# Fitting a two-helix minibinder to a Listeria cyclic nucleotide-binding protein

This site on a cyclic nucleotide-binding protein from Listeria mixes greasy helical surfaces with charged side chains and polar loops. A binder has to cover the hydrophobic patches while finding partners for any polar groups it cuts off from water.

Target sequence: MITIKDYETNLELKNLLEICYEHPKYNEKCKVLSTKKGDVLETQGSDGNKVYFILEGYFGVFIKGAIDASKKTSKPAIIRFLQKEDTFGLPHLFSNNWESKASLQSLGNGKVMAVDSVFLNGILERIDPKRNFILGQMDLTIKESRDFAELSFYKKEERIRKALLKCADVLGTFSPNGILLPKEITQEVLARYTSTSREYVACTIQLLTKKNMVRNKPKPLLILDKNKL

Starting binder, 76 residues: SEEELKRLIRELDEEIARLLRTIEEAEREFFELKAKGMIGEALKAFEKYDPEFMRHKSKIVGILQRIEEVEEELEQ

Modelled complex:
């Protein structure tokens, strides 16, 4: 059993989850949810009161272009991907009135632990009063925001190639023939991340397949030569 | 004192909240520019937010250092 003293210096998500599972108020304040593709756990614009810990599967953080609503008929953009050990909703630890600026949506079958934000903050104030866990998550968020913003510098084809590289680096798994992407990273998902159409993504992937840079069949997508992308 | 420690922890939380809001503002602006295809404007926005991130991080580090000093005083 991990002692409380260990939590003060190097709090990891698995330790925080164990504390929640063992807490007398677990059944009141925490809930494990199974999700399927398209499930929305938190909606942009709402006053959320939960923090979500990703236990299984893949999720997207979505933003609508509200400022350009009159010019836009397009689908929301994905600005970040979340997977096992990632967290959503940290701002709710700091204010009950924090309007959600993005939606959390499942990209396939998955599981999350939804934790009441006031309850979670009470735990963190005791075992991580210097906010090391939160600060670590914020550094990751800043890096992901920068990677998304940098896509603005590139034309559509290159944005798709860079998105494939990003997914390989962050979500990919090694296999004998290359880096395998999760099946949840579909052509539509890539279109949402790159601000392109599904059709344009399909065409680009077909071109990359002819160049032996990726393999689209069998699914999921396999990155054959990351260095040539 | 314990009163100073509580004040510093509240200041830490306030600065963390400011950094979180700055991240959200940057993401919204980046998305707007990307949706409009305005590459030059996206570069300018990117350059604007990096110094703000560093400013908030620097303040957070300073508060954490002061908290450590106060904690040592209370052990005596």
């Amino acid at each position: 059993m991990i002692t409380i003293k260990d939590y003060e210096t190097n709090l990891e998500l698995k330790n925080l989850l164990e504390i929640c599972y063992e807490h007398p108020k677990y059944n009141e304040k925490c809930k494990v949810l199974s999700t399927k593709k398209g499930d929305v756990l938190e909606t942009q614009g709402s006053d959320g009161n939960k923090v979500y810990f990703i236990l299984e599967g893949y999720f997207g953080v979505f933003i609508k272009g509200a400022i350009d609503a009159s010019k836009k008929t397009s689908k929301p953009a994905i600005i970040r991907f979340l997977q096992k050990e990632d967290t959503f909703g940290l701002p709710h630890l700091f204010s009950n009135n924090w309007e959600s600026k993005a939606s959390l949506q499942s990209l396939g079958n998955g599981k999350v632990m939804a934790v009441d934000s006031v309850f979670l903050n009470g735990i963190l104030e005791r075992i991580d009063p210097k906010r090391n866990f939160i600060l670590g998550q914020m550094d990751l968020t800043i890096k992901e925001s920068r990677d998304f913003a940098e896509l603005s510098f590139y034309k559509k084809e290159e944005r798709i190639r860079k998105a494939l590289l990003k997914c390989a680096d962050v979500l990919g798994t090694f296999s004998p023939n290359g880096i395998l992407l999760p099946k949840e990273i579909t052509q539509e998902v890539l279109a949402r991340y790159t601000s392109t159409s599904r059709e344009y993504v399909a065409c680009t992937i077909q071109l990359l397949t002819k160049k032996n840079m990726v393999r689209n069949k069998p699914k999921p997508l396999l990155i054959l030569d990351k260095n040539k992308l | 004192s314990e009163e100073e420690l509580k004040r510093l922890i509240r200041e830490l939380d306030e600065e963390i909240a400011r950094l979180l809001r700055t991240i959200e503002e940057a993401e919204r602006e980046f998305f707007e520019l990307k949706a409009k295809g305005m590459i030059g404007e996206a570069l300018k926005a990117f350059e604007k937010y990096d110094p703000e991130f560093m400013r908030h991080k620097s303040k957070i580090v300073g508060i954490l250092q002061r908290i450590e000093e106060v904690e040592e005083e209370l052990e005596q």

Every structure and outcome here reflects a computer model's view of the interface, and none was measured in a lab. Replacements were always on the binder, and each mutant was built on the running best and compared with it.

## E24->Q, E27->Y and F53->I

With E24->Q, E27->Y and F53->I, predicted binding held. Q24 kept the hydrogen bond to target W98. Y27 traded a salt bridge with target R80 for packing against target I63 and I79, while I53 only grazed target I142, where phenylalanine had rested. Gains and losses may have cancelled, and the starting design stayed.

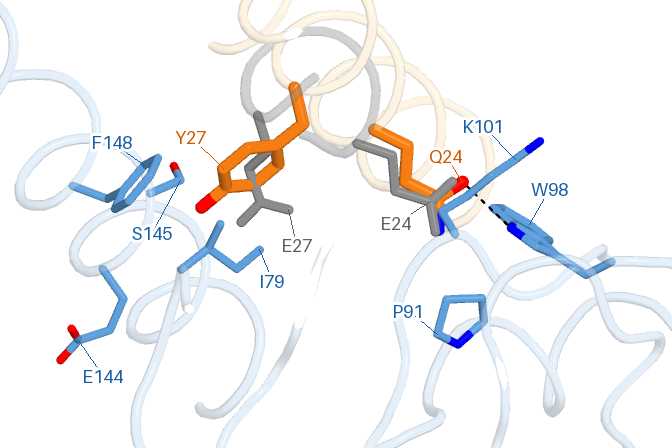
E27->Y and E24->Q, with old side chains in gray, new ones in orange and target residues, including I79, W98 and S145, in blue. These views use one predicted model apiece and draw its polar contacts as dashes; only those that persist from model to model count as bonds in the text.

## L20->M and L43->K

Introducing L20->M and L43->K increased predicted affinity. M20 kept leucine's contacts with target P91, F94, W98 and M138 and also reached L90, while K43 lay against target F153 as leucine had. Flexible methionine may fill that hydrophobic patch better, though neither replacement was tested alone. Both were carried forward.

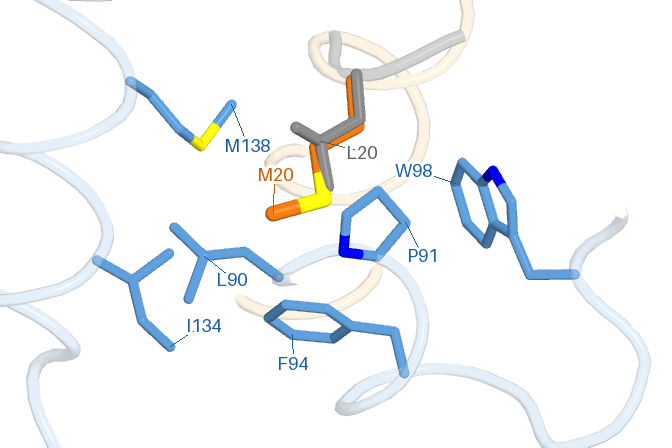
L20->M among target L90, P91, F94, W98 and M138.

## K43->Y and F46->L

K43->Y with F46->L was expected to weaken binding. Y43 spread from target F153 onto R146, A149 and E150. Binder F46 had touched all four, but L46 reached only A149. Tyrosine perhaps could not make up for the missing ring, and the pair was dropped.

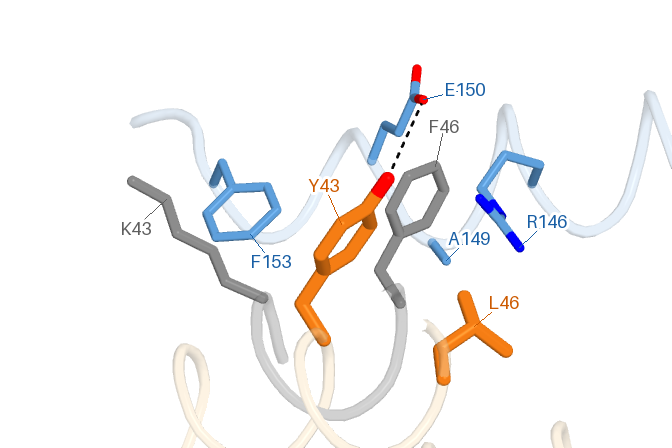
K43->Y and F46->L beside target R146, A149, E150 and F153.

## A35->E, D50->Q and K57->H

For A35->E, D50->Q and K57->H, modelled binding stayed about level. Binder positions 50 and 57 lost their salt bridges to target R146 and D139, while previously idle position 35 gained a hydrogen bond to target S74. Either the bridges were worth little or new bonds offset them. The running best stood.

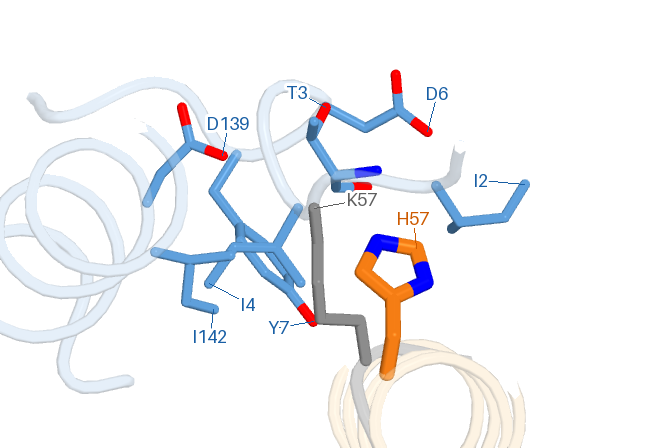
K57->H near target I4, Y7 and D139.

## F30->Y, L64->K and E71->L

Introducing F30->Y, L64->K and E71->L sharply decreased predicted affinity. Y30 added a hydrogen bond to target S152, but L71 gave up the salt bridge to target K130, and binder position 64 now held a positive charge against that same lysine. Repulsion is a plausible cause, though the replacements were not separated. None was kept.

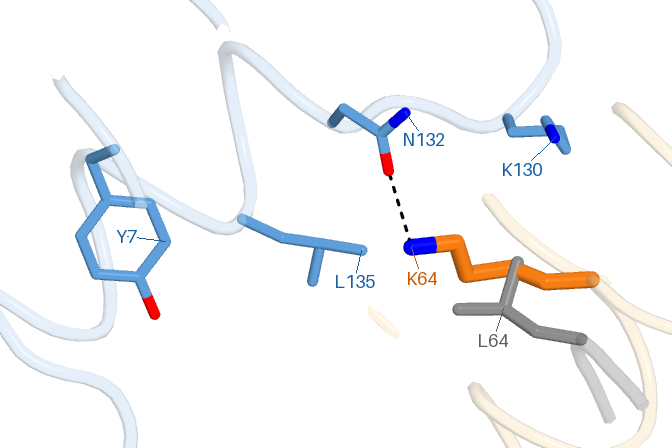
L64->K beside target Y7, K130, N132 and L135.

## K34->R

K34->R was expected to improve binding. Lysine had touched target F148 and S195 and donated a hydrogen bond to the backbone of Y193. Arginine kept these, added hydrogen bonds to target S152, S195 and the F148 backbone, and leaned on L151. Its broad guanidinium group can serve several acceptors at once, which apparently outweighed the like charge of nearby target R159. This became the running best.

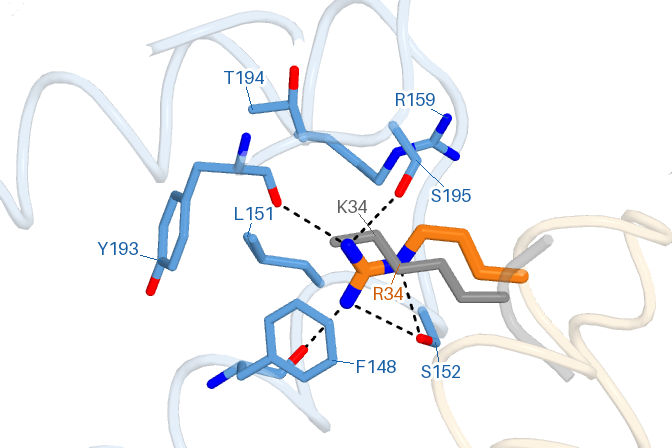
K34->R among target F148, S152, R159, Y193 and S195.

## F31->L and A35->R

With F31->L and A35->R, computed binding held. L31 retained target I63, A77 and F148 but lost G65 and A66. Binder position 35 left target D68 for S74 and the K75 backbone. A smaller hydrophobic residue seemed adequate at 31 in this pairing, but neither replacement was adopted.

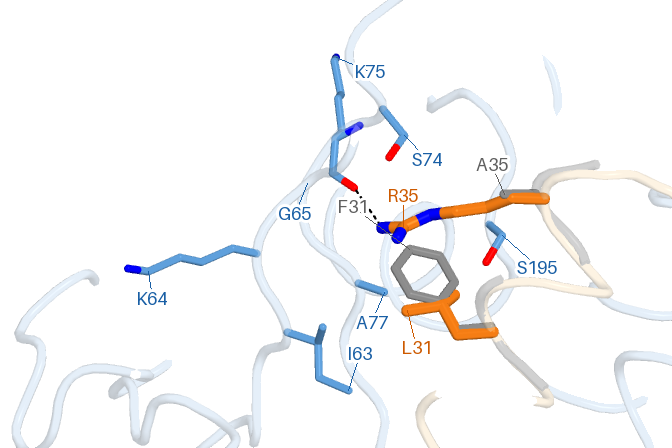
F31->L and A35->R near target I63, S74, K75 and A77.

## E27->D, F53->Y and E75->R

Introducing E27->D, F53->Y and E75->R raised predicted affinity. The shorter D27 preserved the salt bridge with target R80 and formed a hydrogen bond to S145. Y53 settled against target I142, which phenylalanine by then scarcely reached. Position 75 had no steady contact before or after, while binder E68 gained a salt bridge to target K130. A closer fit at 27 or 53 could explain the gain, and all three replacements went forward.

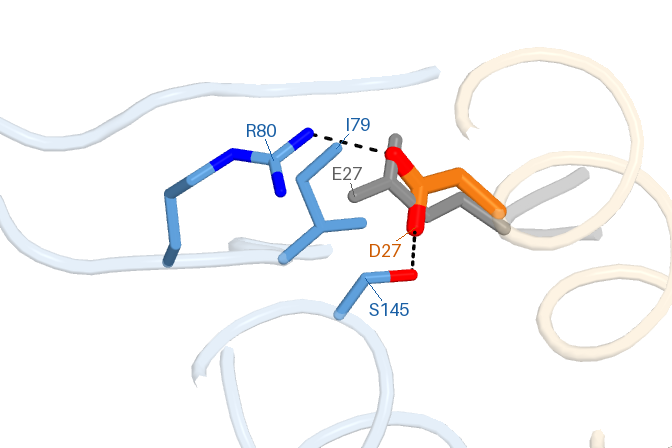
E27->D beside target I79, R80 and S145.

## D13->N and R21->Q

D13->N with R21->Q was expected to leave binding as it was. N13 exchanged a salt bridge with target R131 for a hydrogen bond, and Q21 lay against target W98 as arginine had. Neither charge appeared essential, and the running best was retained.

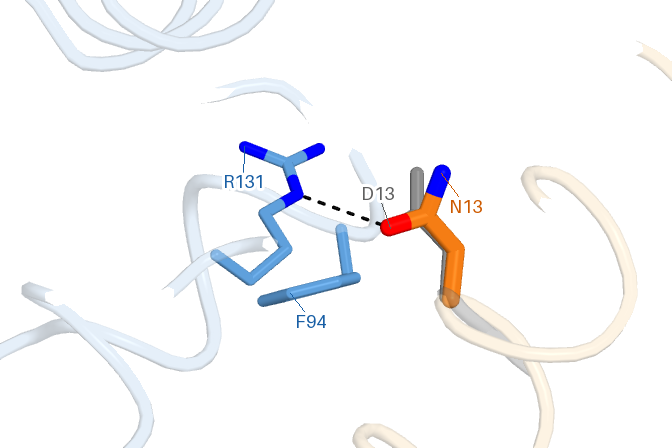
D13->N beside target F94 and R131.

## A26->F

For A26->F, predicted binding was about the same. Alanine had only brushed target S145, whereas phenylalanine covered S145, R146 and A149. Binder I23 lost target T141, but the contacts do not clearly explain why the extra packing earned nothing. Alanine stayed.

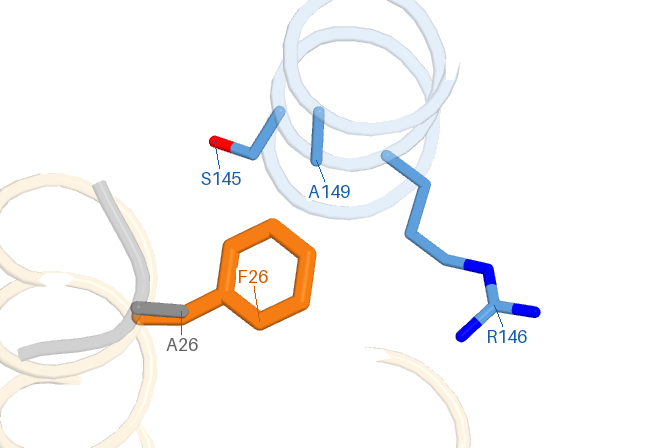
A26->F near target S145, R146 and A149.

## L19->K

Introducing L19->K decreased predicted affinity. Leucine had nestled against target M138 and I142. Lysine kept M138 and formed a salt bridge with target D139, but it lost I142 and the binder shifted position. The new charge pair probably did not repay the disturbed hydrophobic packing, so leucine remained.

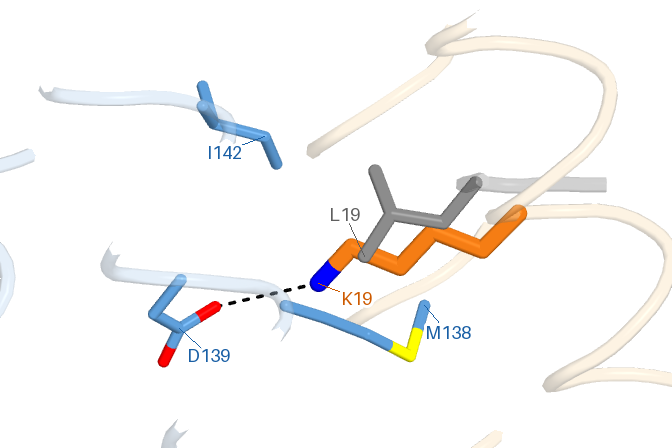
L19->K beside target M138, D139 and I142.

## E68->D

E68->D was expected to make little difference to binding. Both acids formed a salt bridge with target K130, whose flexible side chain may accommodate either length. The running best kept glutamate.

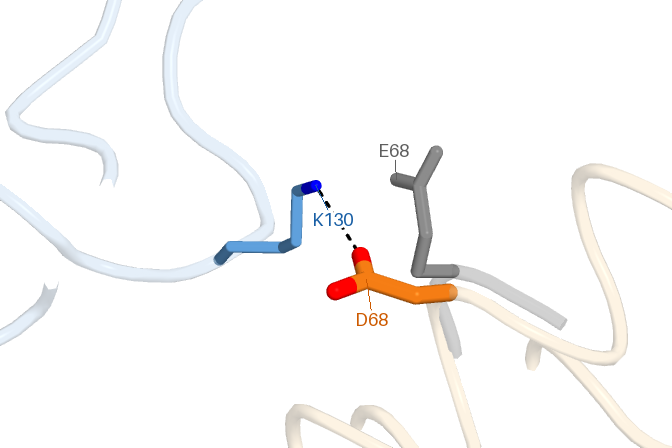
E68->D beside target K130.

## R28->M and F30->A

With R28->M and F30->A, modelled binding held. M28 stayed against target I63 but lost arginine's hydrogen bond to the backbone of target K64. A30 still reached target A149 and also touched F148, suggesting that a ring was dispensable here. Neither was carried forward.

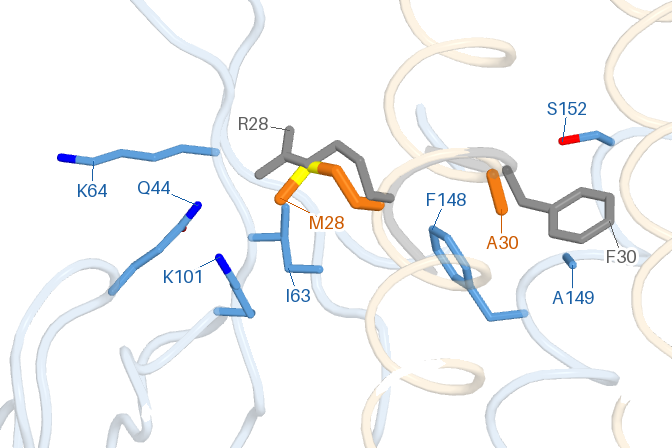
R28->M and F30->A near target I63, K64, F148 and A149.

## D13->N alone

Introducing D13->N by itself left predicted affinity essentially unchanged. Contact with target F94 persisted, and a hydrogen bond again replaced the salt bridge to R131. A neutral polar partner thus seemed sufficient, though aspartate stayed.

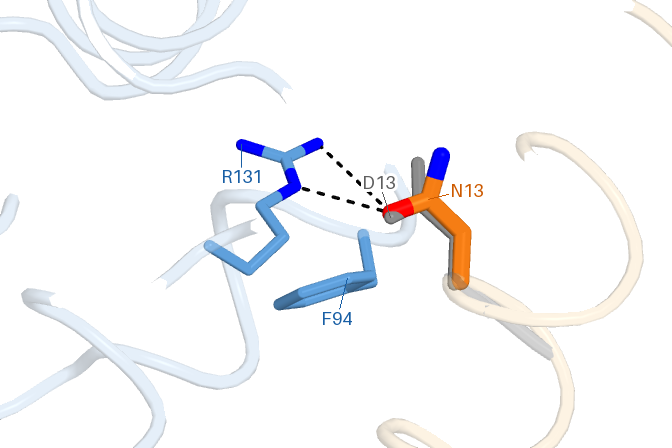
D13->N with target F94 and R131.

## E25->D and K36->A

E25->D with K36->A was expected to leave binding about level. Neither original residue had a steady target contact. D25 made none either, and A36 merely skimmed target I67, D68 and A69. These positions probably contributed little, and the running best stood.

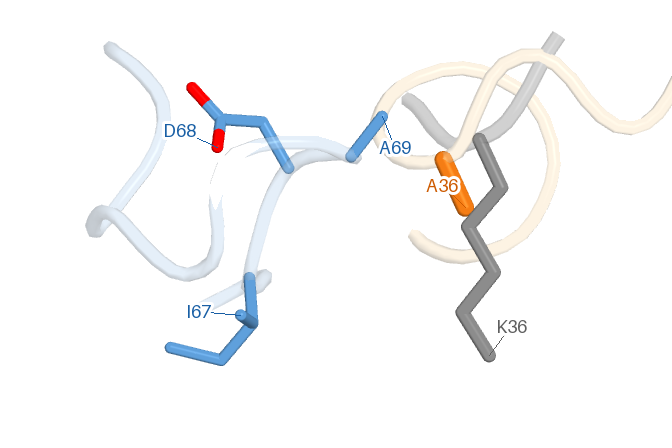
K36->A near target I67, D68 and A69.

## A17->F and R34->K

With A17->F and R34->K, predicted binding worsened greatly. F17 touched target W98, as alanine had. K34 kept hydrogen bonds to target S152 and S195 but lost those to the F148 and Y193 backbones, along with arginine's packing. This agreed with the earlier gain from arginine, although the bulk of F17 may also have hurt. Both were discarded.

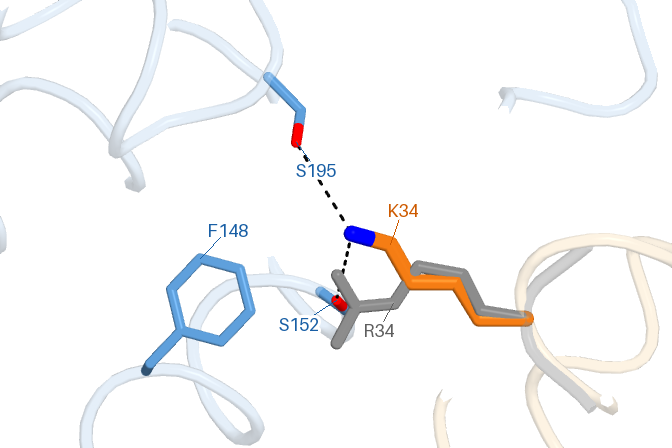
R34->K near target F148, S152 and S195, with the old binder laid onto the new pose.

## A35->R

Introducing A35->R left computed affinity about the same. Alanine had no steady contact in this design, and arginine only brushed target A66 and S74, probably too lightly to matter. It was not kept.

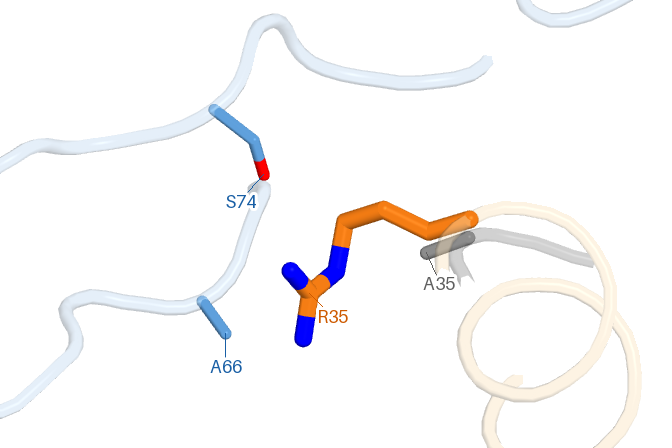
A35->R near target A66 and S74.

## The final design

The overall best carried L20->M, E27->D, K34->R, L43->K, F53->Y and E75->R. It was predicted to bind far better than the start, with a confidently modelled interface.

Final sequence: SEEELKRLIRELDEEIARLMRTIEEADREFFELRAKGMIGEAKKAFEKYDPEYMRHKSKIVGILQRIEEVEEELRQ

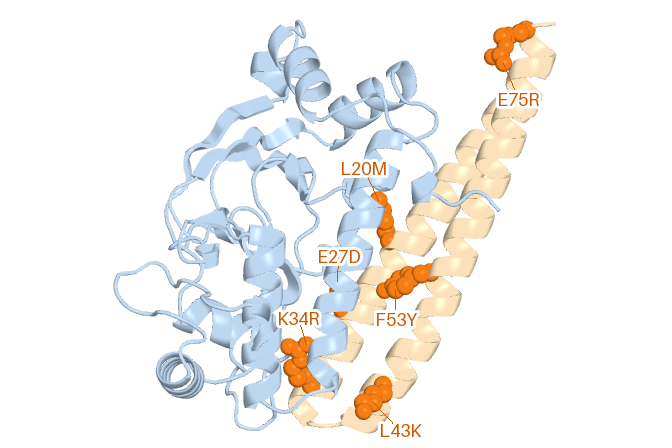
The whole final complex, with the target in pale blue, the binder in pale orange and side chains that differ from the start as orange spheres.

## What this target wants

The predictions favored hydrophobic side chains at binder positions 16, 19, 20 and 23, covering the target patch around F94, W98, M138 and I142, and another at 31 against target I63 and A77. The clearest single gain was arginine at 34, bonding to target backbone and serines. The best design also placed a short acid at 27 by target R80 and S145, aromatic rings at 46 and 53, and acids at 68 and 71 by target K130, although evidence for these came mostly from combined replacements.

Binder positions 13, 26, 28 and 35 tolerated the replacements tried. The predictions argued against lysine at 19 or 34 and, less certainly, against shrinking the ring at 46 or putting positive charge beside target K130 while removing an acidic partner.